# Mutating a minibinder against Ferrimicrobium FliJ

Target, the flagellar protein FliJ from Ferrimicrobium: MNLTGRRRALSLLLRMQEIERWGHLRELQEAAQLRTNELHEVDSHLAVVEDRELLGALGPEHLSIAHQHGERALAAAQTVAVQERVLLGIDAKRRTLEDLRAITNAELARMKDRRELVEVLDFFVARQIFDRQERGER

Starting minibinder, 80 residues: SKDEDKDIIEELRPMLKAMKKFLSGIRDVEESKKLFKLLDRIADGLKKLESDDDDDDDEIADEVLDIIEEFLDKFMEGVR

Computed backbone of the complex, before any changes:
Amino acid sequence: MNLTGRRRALSLLLRMQEIERWGHLRELQEAAQLRTNELHEVDSHLAVVEDRELLGALGPEHLSIAHQHGERALAAAQTVAVQERVLLGIDAKRRTLEDLRAITNAELARMKDRRELVEVLDFFVARQIFDRQERGER
Amino acid sequence: SKDEDKDIIEELRPMLKAMKKFLSGIRDVEESKKLFKLLDRIADGLKKLESDDDDDDDEIADEVLDIIEEFLDKFMEGVR
Repeated sequence: MNLTGRRRALSLLLRMQEIERWGHLRELQEAAQLRTNELHEVDSHLAVVEDRELLGALGPEHLSIAHQHGERALAAAQTVAVQERVLLGIDAKRRTLEDLRAITNAELARMKDRRELVEVLDFFVARQIFDRQERGER
Repeated sequence: SKDEDKDIIEELRPMLKAMKKFLSGIRDVEESKKLFKLLDRIADGLKKLESDDDDDDDEIADEVLDIIEEFLDKFMEGVR
């Protein structure tokens, strides 16, 4: 694969990685919202337990419900942590791919500079040969 | 730099797996089928690059990149 093909491949890989990152970011955001909602339910049911007018037969029921919401909040928090770790890994790989693309771009730029220099030198050589031929015939 | 090209191509394999995972959640069956077919063609092209002689590798690589670009363009249309 030539340098132009490598640059194209790296650009396409970076596009694919953005889609992967977007998918995991969405999963993170959904789990974080779920965690927040479940924690609000915990607080709501604990607030009922703390209201002494309602502590009678309903207290144990509200504690059980708060516990169930707490368990779901914990599970969502674990999902958030997993997705955060995955996103950090994706971001680290992105930096590596961007560095490789920058190196490839620099190599392409050096090749362009060499080609332009050779073209300029070839022009001057051809001009000198033409001028010498005119003088030599005269 | 053939070793560098192999490293770049090897980064494609986990990305294809990730793309298949996200496609499996799409409910539009026809769009999902089209995108899965493109991913399968990409995987087939990578398999050819792994096992073929150097003479065909540049043509196969260009074809694989064309299919990847088609997949990305169609996927972005489906997300919008």

The site ran from the target's N-terminal M1 along the helix that follows, where hydrophobic L12, L13, M16 and I19 lay among charged R6, R8, R15 and E20. The binder met it with helices 1 and 3. All structures and binding effects here were predicted by computer, and none was measured in a laboratory. Each variant was compared with its parent, the best design up to that point.

## 1. F22Y/D58K/L65V/F75S

F22Y/D58K/L65V/F75S was predicted to weaken binding greatly. The variant could not be placed reliably on the target, so its contacts were unknown. In the parent, binder L65 lay against target R8, A9 and L12, and binder F75 against target I19. Smaller side chains may have left those surfaces uncovered. The parent was kept.

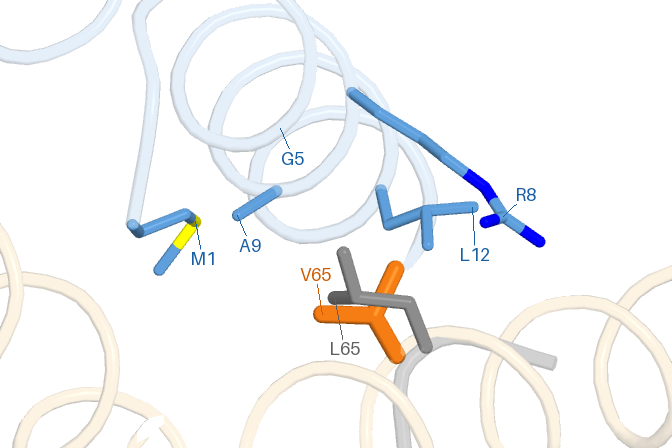
L65V beside target M1, G5, R8, A9 and L12, with the old side chain gray, the new one orange and target residues blue. Each close-up shows one of several predicted models, with close polar atoms joined by dashes; only those that persist from model to model count as bonds in the text.

## 2. I8E/M19Q/I68L/E69L

The computed verdict on I8E/M19Q/I68L/E69L was sharply reduced binding, and it was dropped. No dependable binding arrangement emerged. The mutations put polar groups where binder I8 had met target L10 and L13 and binder M19 had met target I19. They also removed the acid that paired with target R8 from position 69. Any of these could have contributed.

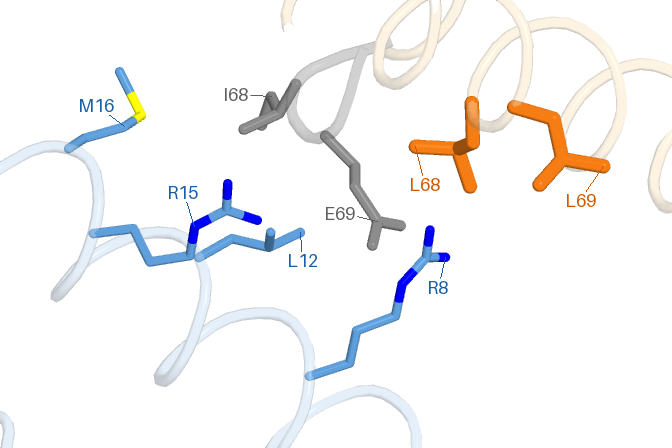
I68L/E69L laid onto the parent's pose, near target R8, L12, R15 and M16.

## 3. D5E/L12F/L65H/E69H

With D5E/L12F/L65H/E69H in the binder, predicted binding fell steeply and the parent stayed. The modelled complex was too uncertain to read. Binder L65 and E69 had both touched target L12, and histidines would probably replace neither leucine's nonpolar surface nor glutamate's salt bridge to target R8.

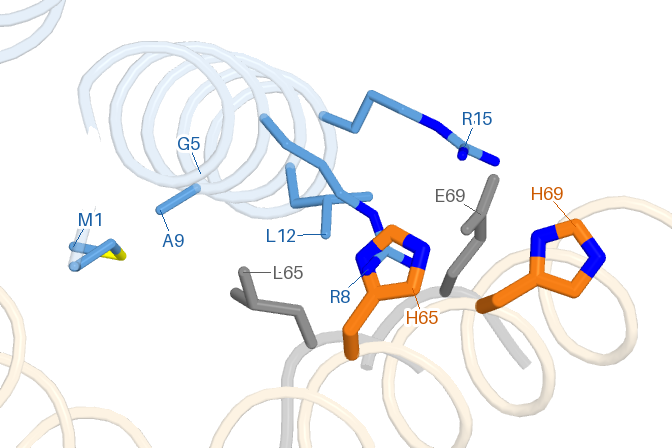
L65H/E69H superimposed on the parent's pose, near target R8, A9, L12 and R15.

## 4. D5S/I8L

D5S/I8L left predicted binding about the same and was not adopted. Binder S5 still touched target M1 but lacked aspartate's hydrogen bond to that backbone and its salt bridge to target R6. Binder L8 kept target L10 and L13 while losing R6. These links to the target's N-terminal end therefore seemed dispensable in this setting.

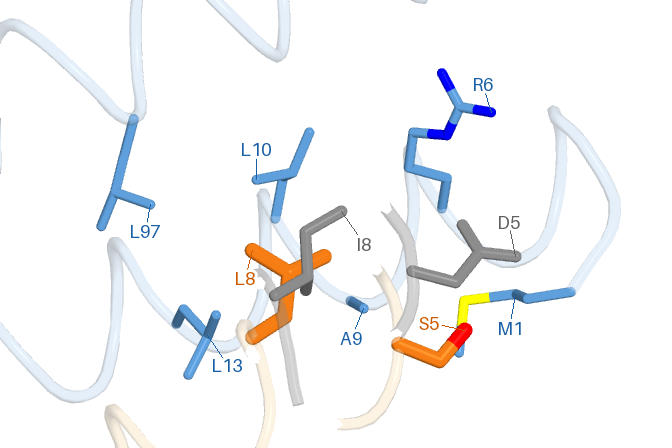
D5S/I8L with target M1, R6, L10 and L13.

## 5. A18K/I68N

The prediction for A18K/I68N was much weaker binding, so the parent stood. The variant found no reliable position on the target. Binder A18 had touched target E20, which might suit a lysine, but binder I68 had rested against target L12 and M16. A polar asparagine in that hydrophobic spot was a plausible cause, though it was not tested alone.

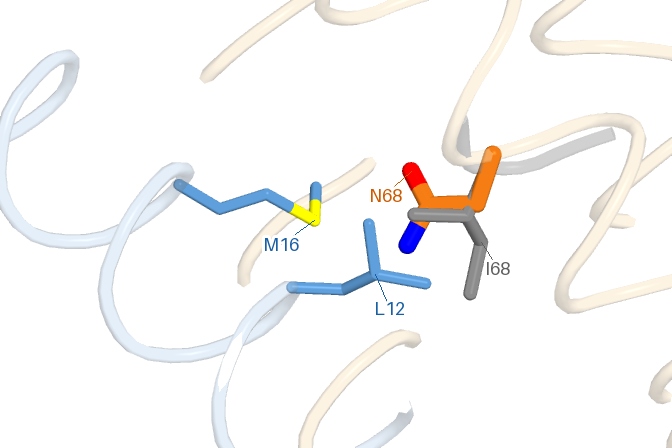
I68N beside target L12 and M16.

## 6. D58F/E69D

Introducing D58F/E69D weakened predicted binding, and neither mutation was kept. Binder F58 only grazed target M1, where aspartate had hydrogen-bonded to the backbone. Binder D69 retained target R8 and L12 and added a salt bridge to R15. The extra charge pair evidently did not make up for whatever the two mutations cost.

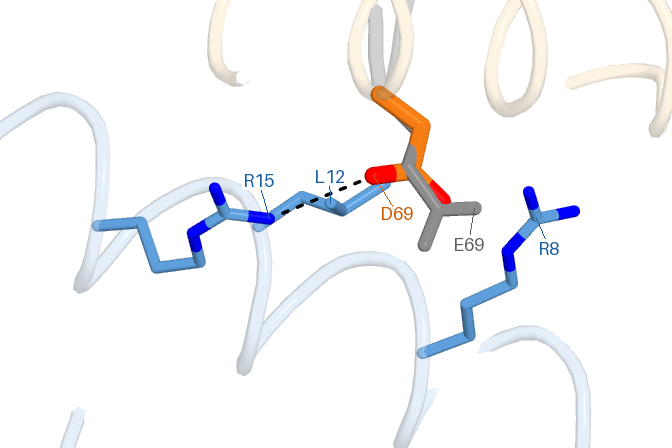
E69D with target R8, L12 and R15.

## 7. M19I/F22K/D58W/L65M

M19I/F22K/D58W/L65M lowered predicted binding and was set aside. Binder I19 exchanged target E20 for M16, and binder K22 gave up E20 while forming a salt bridge to target E27. Binder W58 touched target M1 without the old hydrogen bond, and binder M65 kept leucine's partners. Elsewhere, binder L72 left target L12 and binder M76 left target I19, so looser packing along helix 3 may have outweighed the gains.

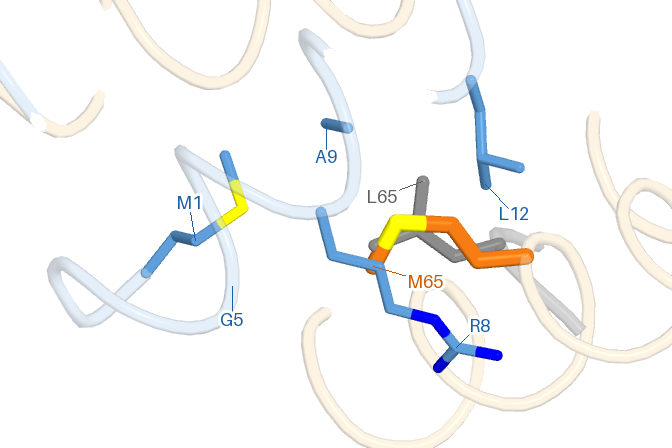
L65M with target M1, G5, R8, A9 and L12.

## 8. M15Q/L65F

The computed verdict on M15Q/L65F was improved binding, and this variant became the parent. Binder Q15 kept methionine's contacts with target L13 and M16 and hydrogen-bonded to target Q17. Binder F65 still covered target R8, A9 and L12 and now reached M1 and G5, plausibly because a glycine and an alanine leave room for a ring. Binder I9 also gained target M1, and binder L16 and M19 gained target M16, although some contact with target E20 was lost. The two mutations' contributions could not be separated.

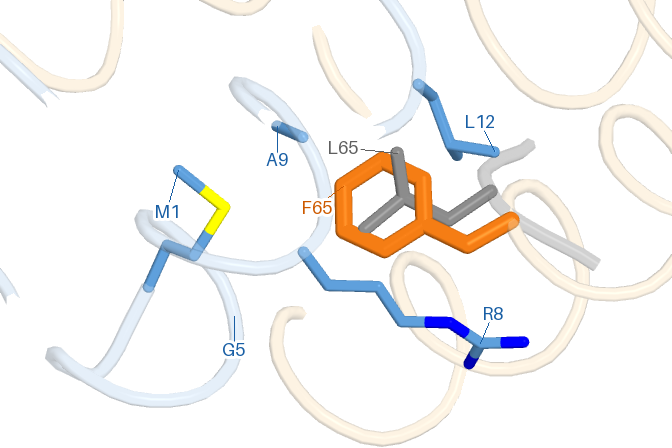
L65F with target M1, G5, R8, A9 and L12.

## 9. Q15V/K21L/F65Y/V79Y

When Q15V/K21L/F65Y/V79Y was introduced, predicted binding dropped sharply, leaving the parent in place. Binder V15 held only target M16, losing L13 and the hydrogen bond to Q17. Binder L21 lost lysine's salt bridge to target E27, Y65 no longer reached target G5, and Y79 touched target W22 as valine had. Valine was probably too short and nonpolar to do glutamine's job.

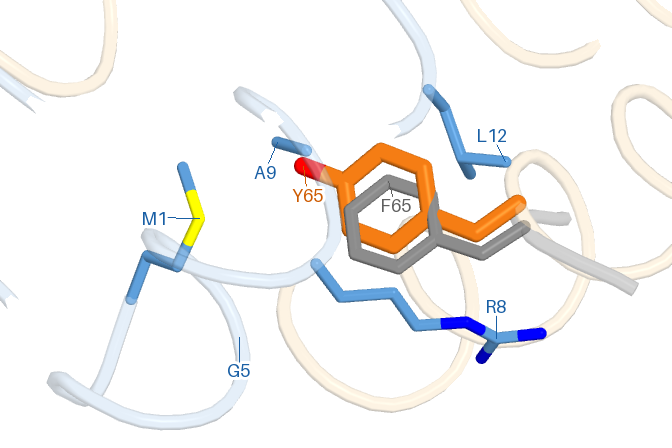
F65Y with target M1, G5, R8, A9 and L12.

## 10. I8K/F22Y

I8K/F22Y greatly weakened predicted binding and was discarded. No trustworthy complex was obtained. Binder I8 had lain against target R6, A9 and L10, where a lysine would bring positive charge close to the arginine. Binder F22 had met target E20, G23 and H24, and the effect of its added hydroxyl remained unknown.

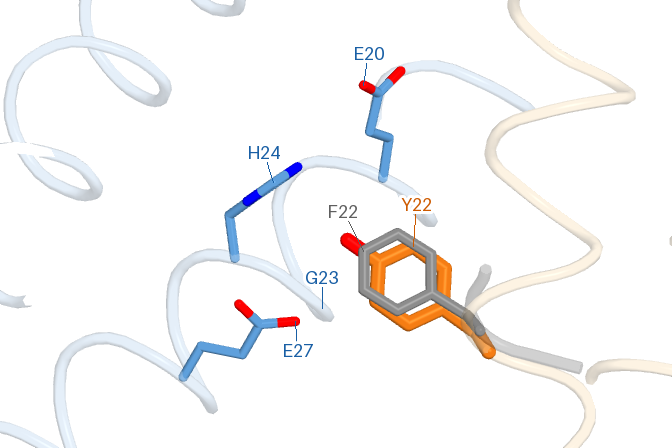
F22Y near target E20, G23, H24 and E27.

## 11. L12W/E69V

The modelled result for L12W/E69V was reduced binding, so the parent was retained. Binder W12 spread from target L13 onto target L12 and M16, while binder L16 lost M16. Binder V69 touched target L12 but could not form the salt bridge to R8. The wider hydrophobic contact may not have paid for the lost charge pair and the rearranged neighbors.

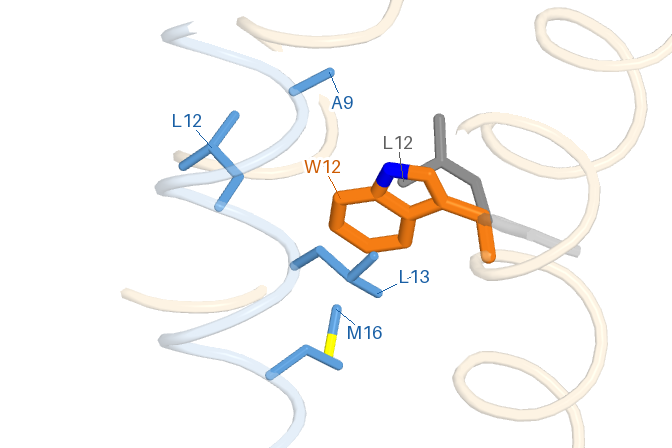
L12W with target A9, L12, L13 and M16.

## 12. I9V/M19W

With I9V/M19W, the binder was predicted to bind far more weakly, and the pair was dropped. The shorter binder V9 lost target M1. Binder W19 touched target M16 and I19 as methionine had, but binder Q15 left target L13 and binder L16 left target M16. The bulky ring may have pushed this stretch of helix 1 away.

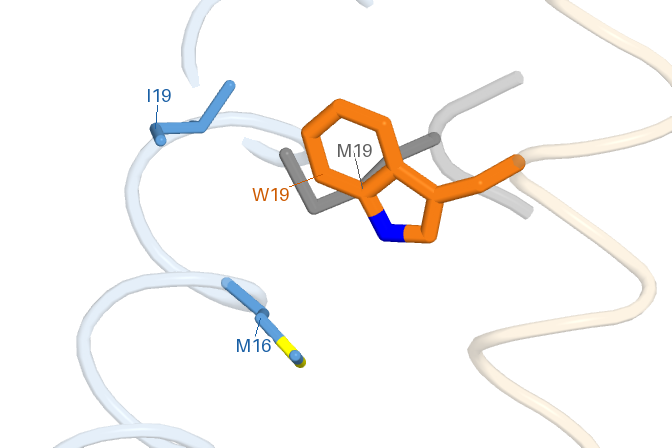
M19W against target M16 and I19.

## 13. L12Y/M76Y

L12Y/M76Y left predicted binding essentially unchanged and was not carried forward. Binder Y12 kept target L13, added M16 and hydrogen-bonded to the backbone of target A9 and L13. Binder Y76 only brushed target R15 and I19, where methionine had sat firmly against I19. Gains at one position may have offset losses at the other.

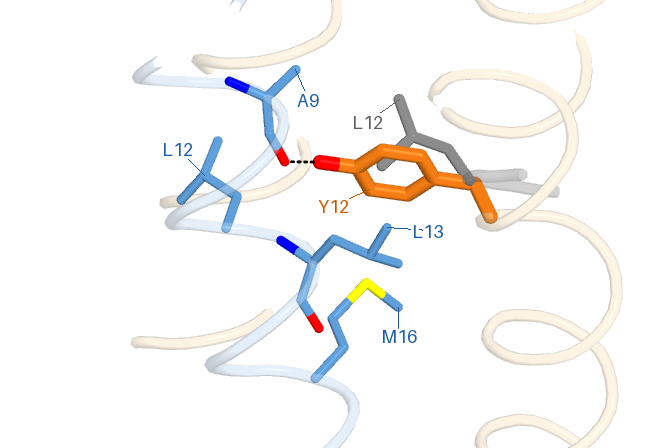
L12Y with target A9, L12, L13 and M16.

## 14. E11S/A18I/F65L/L72F

The computed verdict on E11S/A18I/F65L/L72F was much reduced binding, and the parent remained. Returning to leucine at binder position 65 gave up target M1 and G5. Binder F72 traded target M16 for I19, S11 lost a salt bridge to target K93, and I18 gained firmer contact with target E20. Binder Q15 also lost target L13 and its hydrogen bond to Q17. Much of what M15Q/L65F had added was thus undone, which may explain the drop.

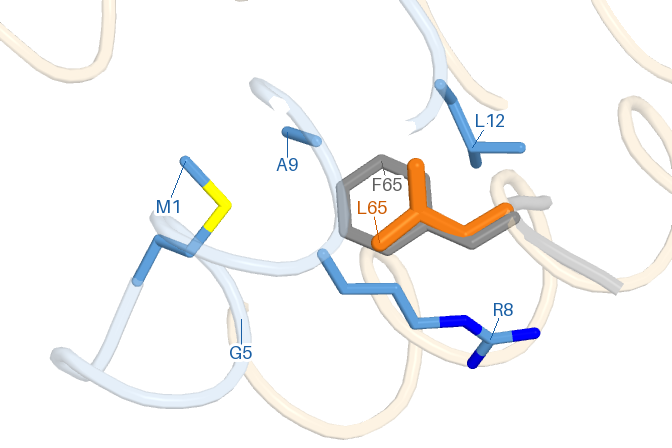
F65L with target M1, G5, R8, A9 and L12.

## 15. D5T/M19W/F22M/I68V

Introducing D5T/M19W/F22M/I68V cut predicted binding severely, and the variant was discarded. Binder T5 lost target M1 and R6, W19 lost target I19, and M22 shifted from target E20, G23 and H24 to I19 and W22. Binder V68 lost target M16 and scarcely reached L12. More bulk at 19 and less at 68 may both have disturbed the hydrophobic center.

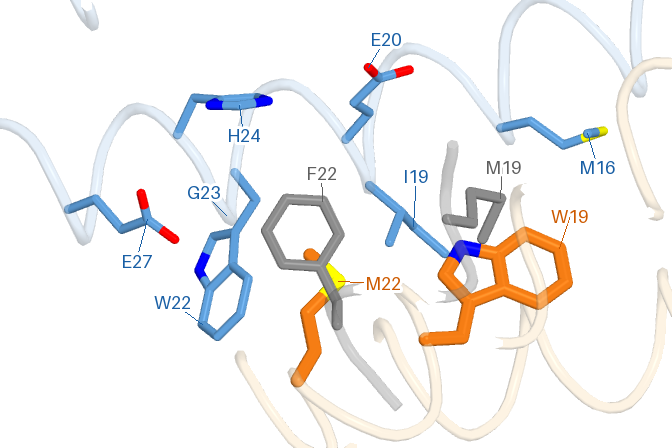
M19W/F22M with target M16, I19, E20, W22, G23 and H24.

## 16. F22V/F65K/L72Y/D73N

F22V/F65K/L72Y/D73N strongly weakened predicted binding and was not kept. Binder K65 retained only target R8 and L12, placing like charges together, and neutral N73 lost the salt bridge to target R15. Binder Y72 left target M16 for E18 and I19, hydrogen-bonding to E18, while binder V22 moved to target W22 and G23. Helix 3 probably matched the target less well in both charge and shape.

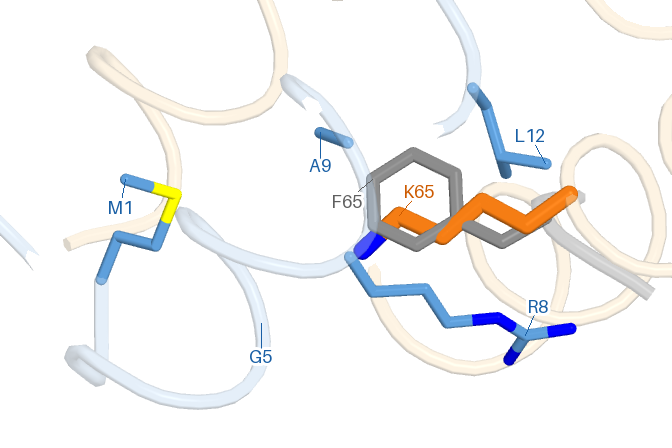
F65K with target M1, G5, R8, A9 and L12.

## 17. E11A/M19L/F22Q/M76E

The prediction for E11A/M19L/F22Q/M76E was improved binding, making it the new parent. Binder E76 kept contact with target I19 and added a salt bridge to R15. Binder L19 held target M16 and I19 and reached E20, which also became binder Q15's hydrogen-bond partner in place of Q17. Binder A11 gave up target K93, and Q22 touched the target only lightly. The new charge pair and a closer fit at 19 may have outweighed those losses, but no mutation was isolated.

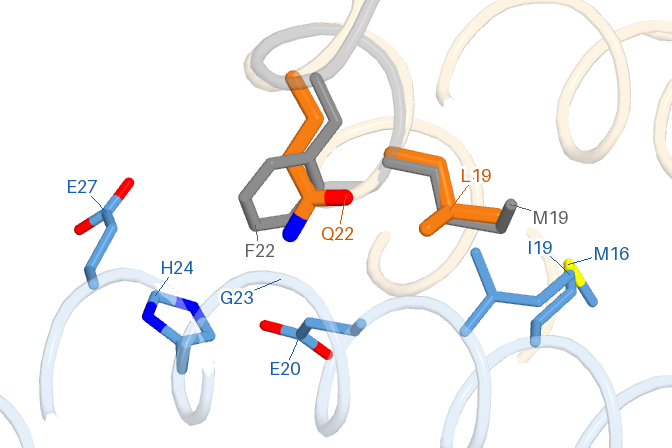
M19L/F22Q with target M16, I19, E20, G23 and H24.

## 18. D5Y/Q15V/L19M/D66Y

With D5Y/Q15V/L19M/D66Y introduced, predicted binding was far weaker, and the parent stood. Binder Y5 and Y66 lost the salt bridges to target R6 and R8, respectively. Binder V15 again held only target M16, and binder M19 lost target E20. Removing charge pairs together with glutamine's hydrogen bond probably left too little polar anchoring.

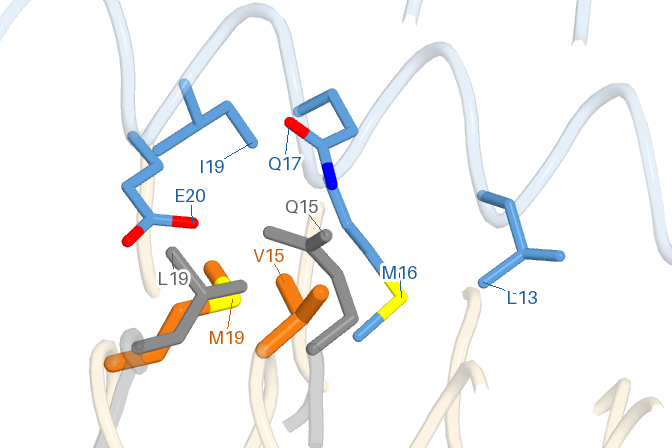
Q15V/L19M with target L13, M16, Q17, I19 and E20.

## The final design and what the target favors

Best design, from variant 17: SKDEDKDIIEALRPQLKALKKQLSGIRDVEESKKLFKLLDRIADGLKKLESDDDDDDDEIADEVFDIIEEFLDKFEEGVR

It carried E11A/M15Q/M19L/F22Q/L65F/M76E. It was predicted to bind better than the starting design, and its interface was modelled with confidence.

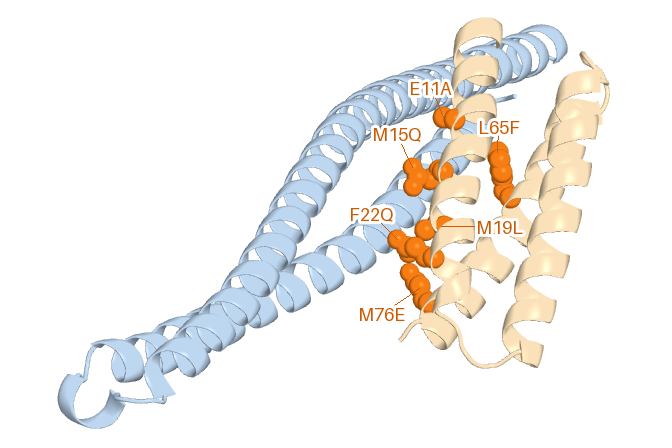
The final complex, with the target pale blue, the binder pale orange and side chains that differ from the start as orange spheres.

Because mutations always came in groups, preferences at single positions are inferences. The predictions favored hydrophobic cover along the target helix: binder F65 over target M1, G5, A9 and L12, binder I68 on target L12, binder L16, L19 and L72 around target M16, and binder F75 on target I19. On helix 1, isoleucine or leucine suited position 8, beside target L10. Glutamine suited position 15, where it could touch target L13 and M16 while hydrogen-bonding to Q17 or E20.

They also favored acids facing the target's arginines: binder D62, D66 and E69 at R8, D73 and E76 at R15, and E4 and D5 at R6, although D5's salt bridge could be spared in one variant. Binder positions 11 and 22 did not appear to need extensive contacts.

The changes to avoid, judging by the variants with weaker predicted binding, were charged residues at binder position 8, valine at 15, tryptophan at 19, smaller or polar residues at 65 and 68, aromatic rings at 72, and loss of the acids facing target R8 and R15.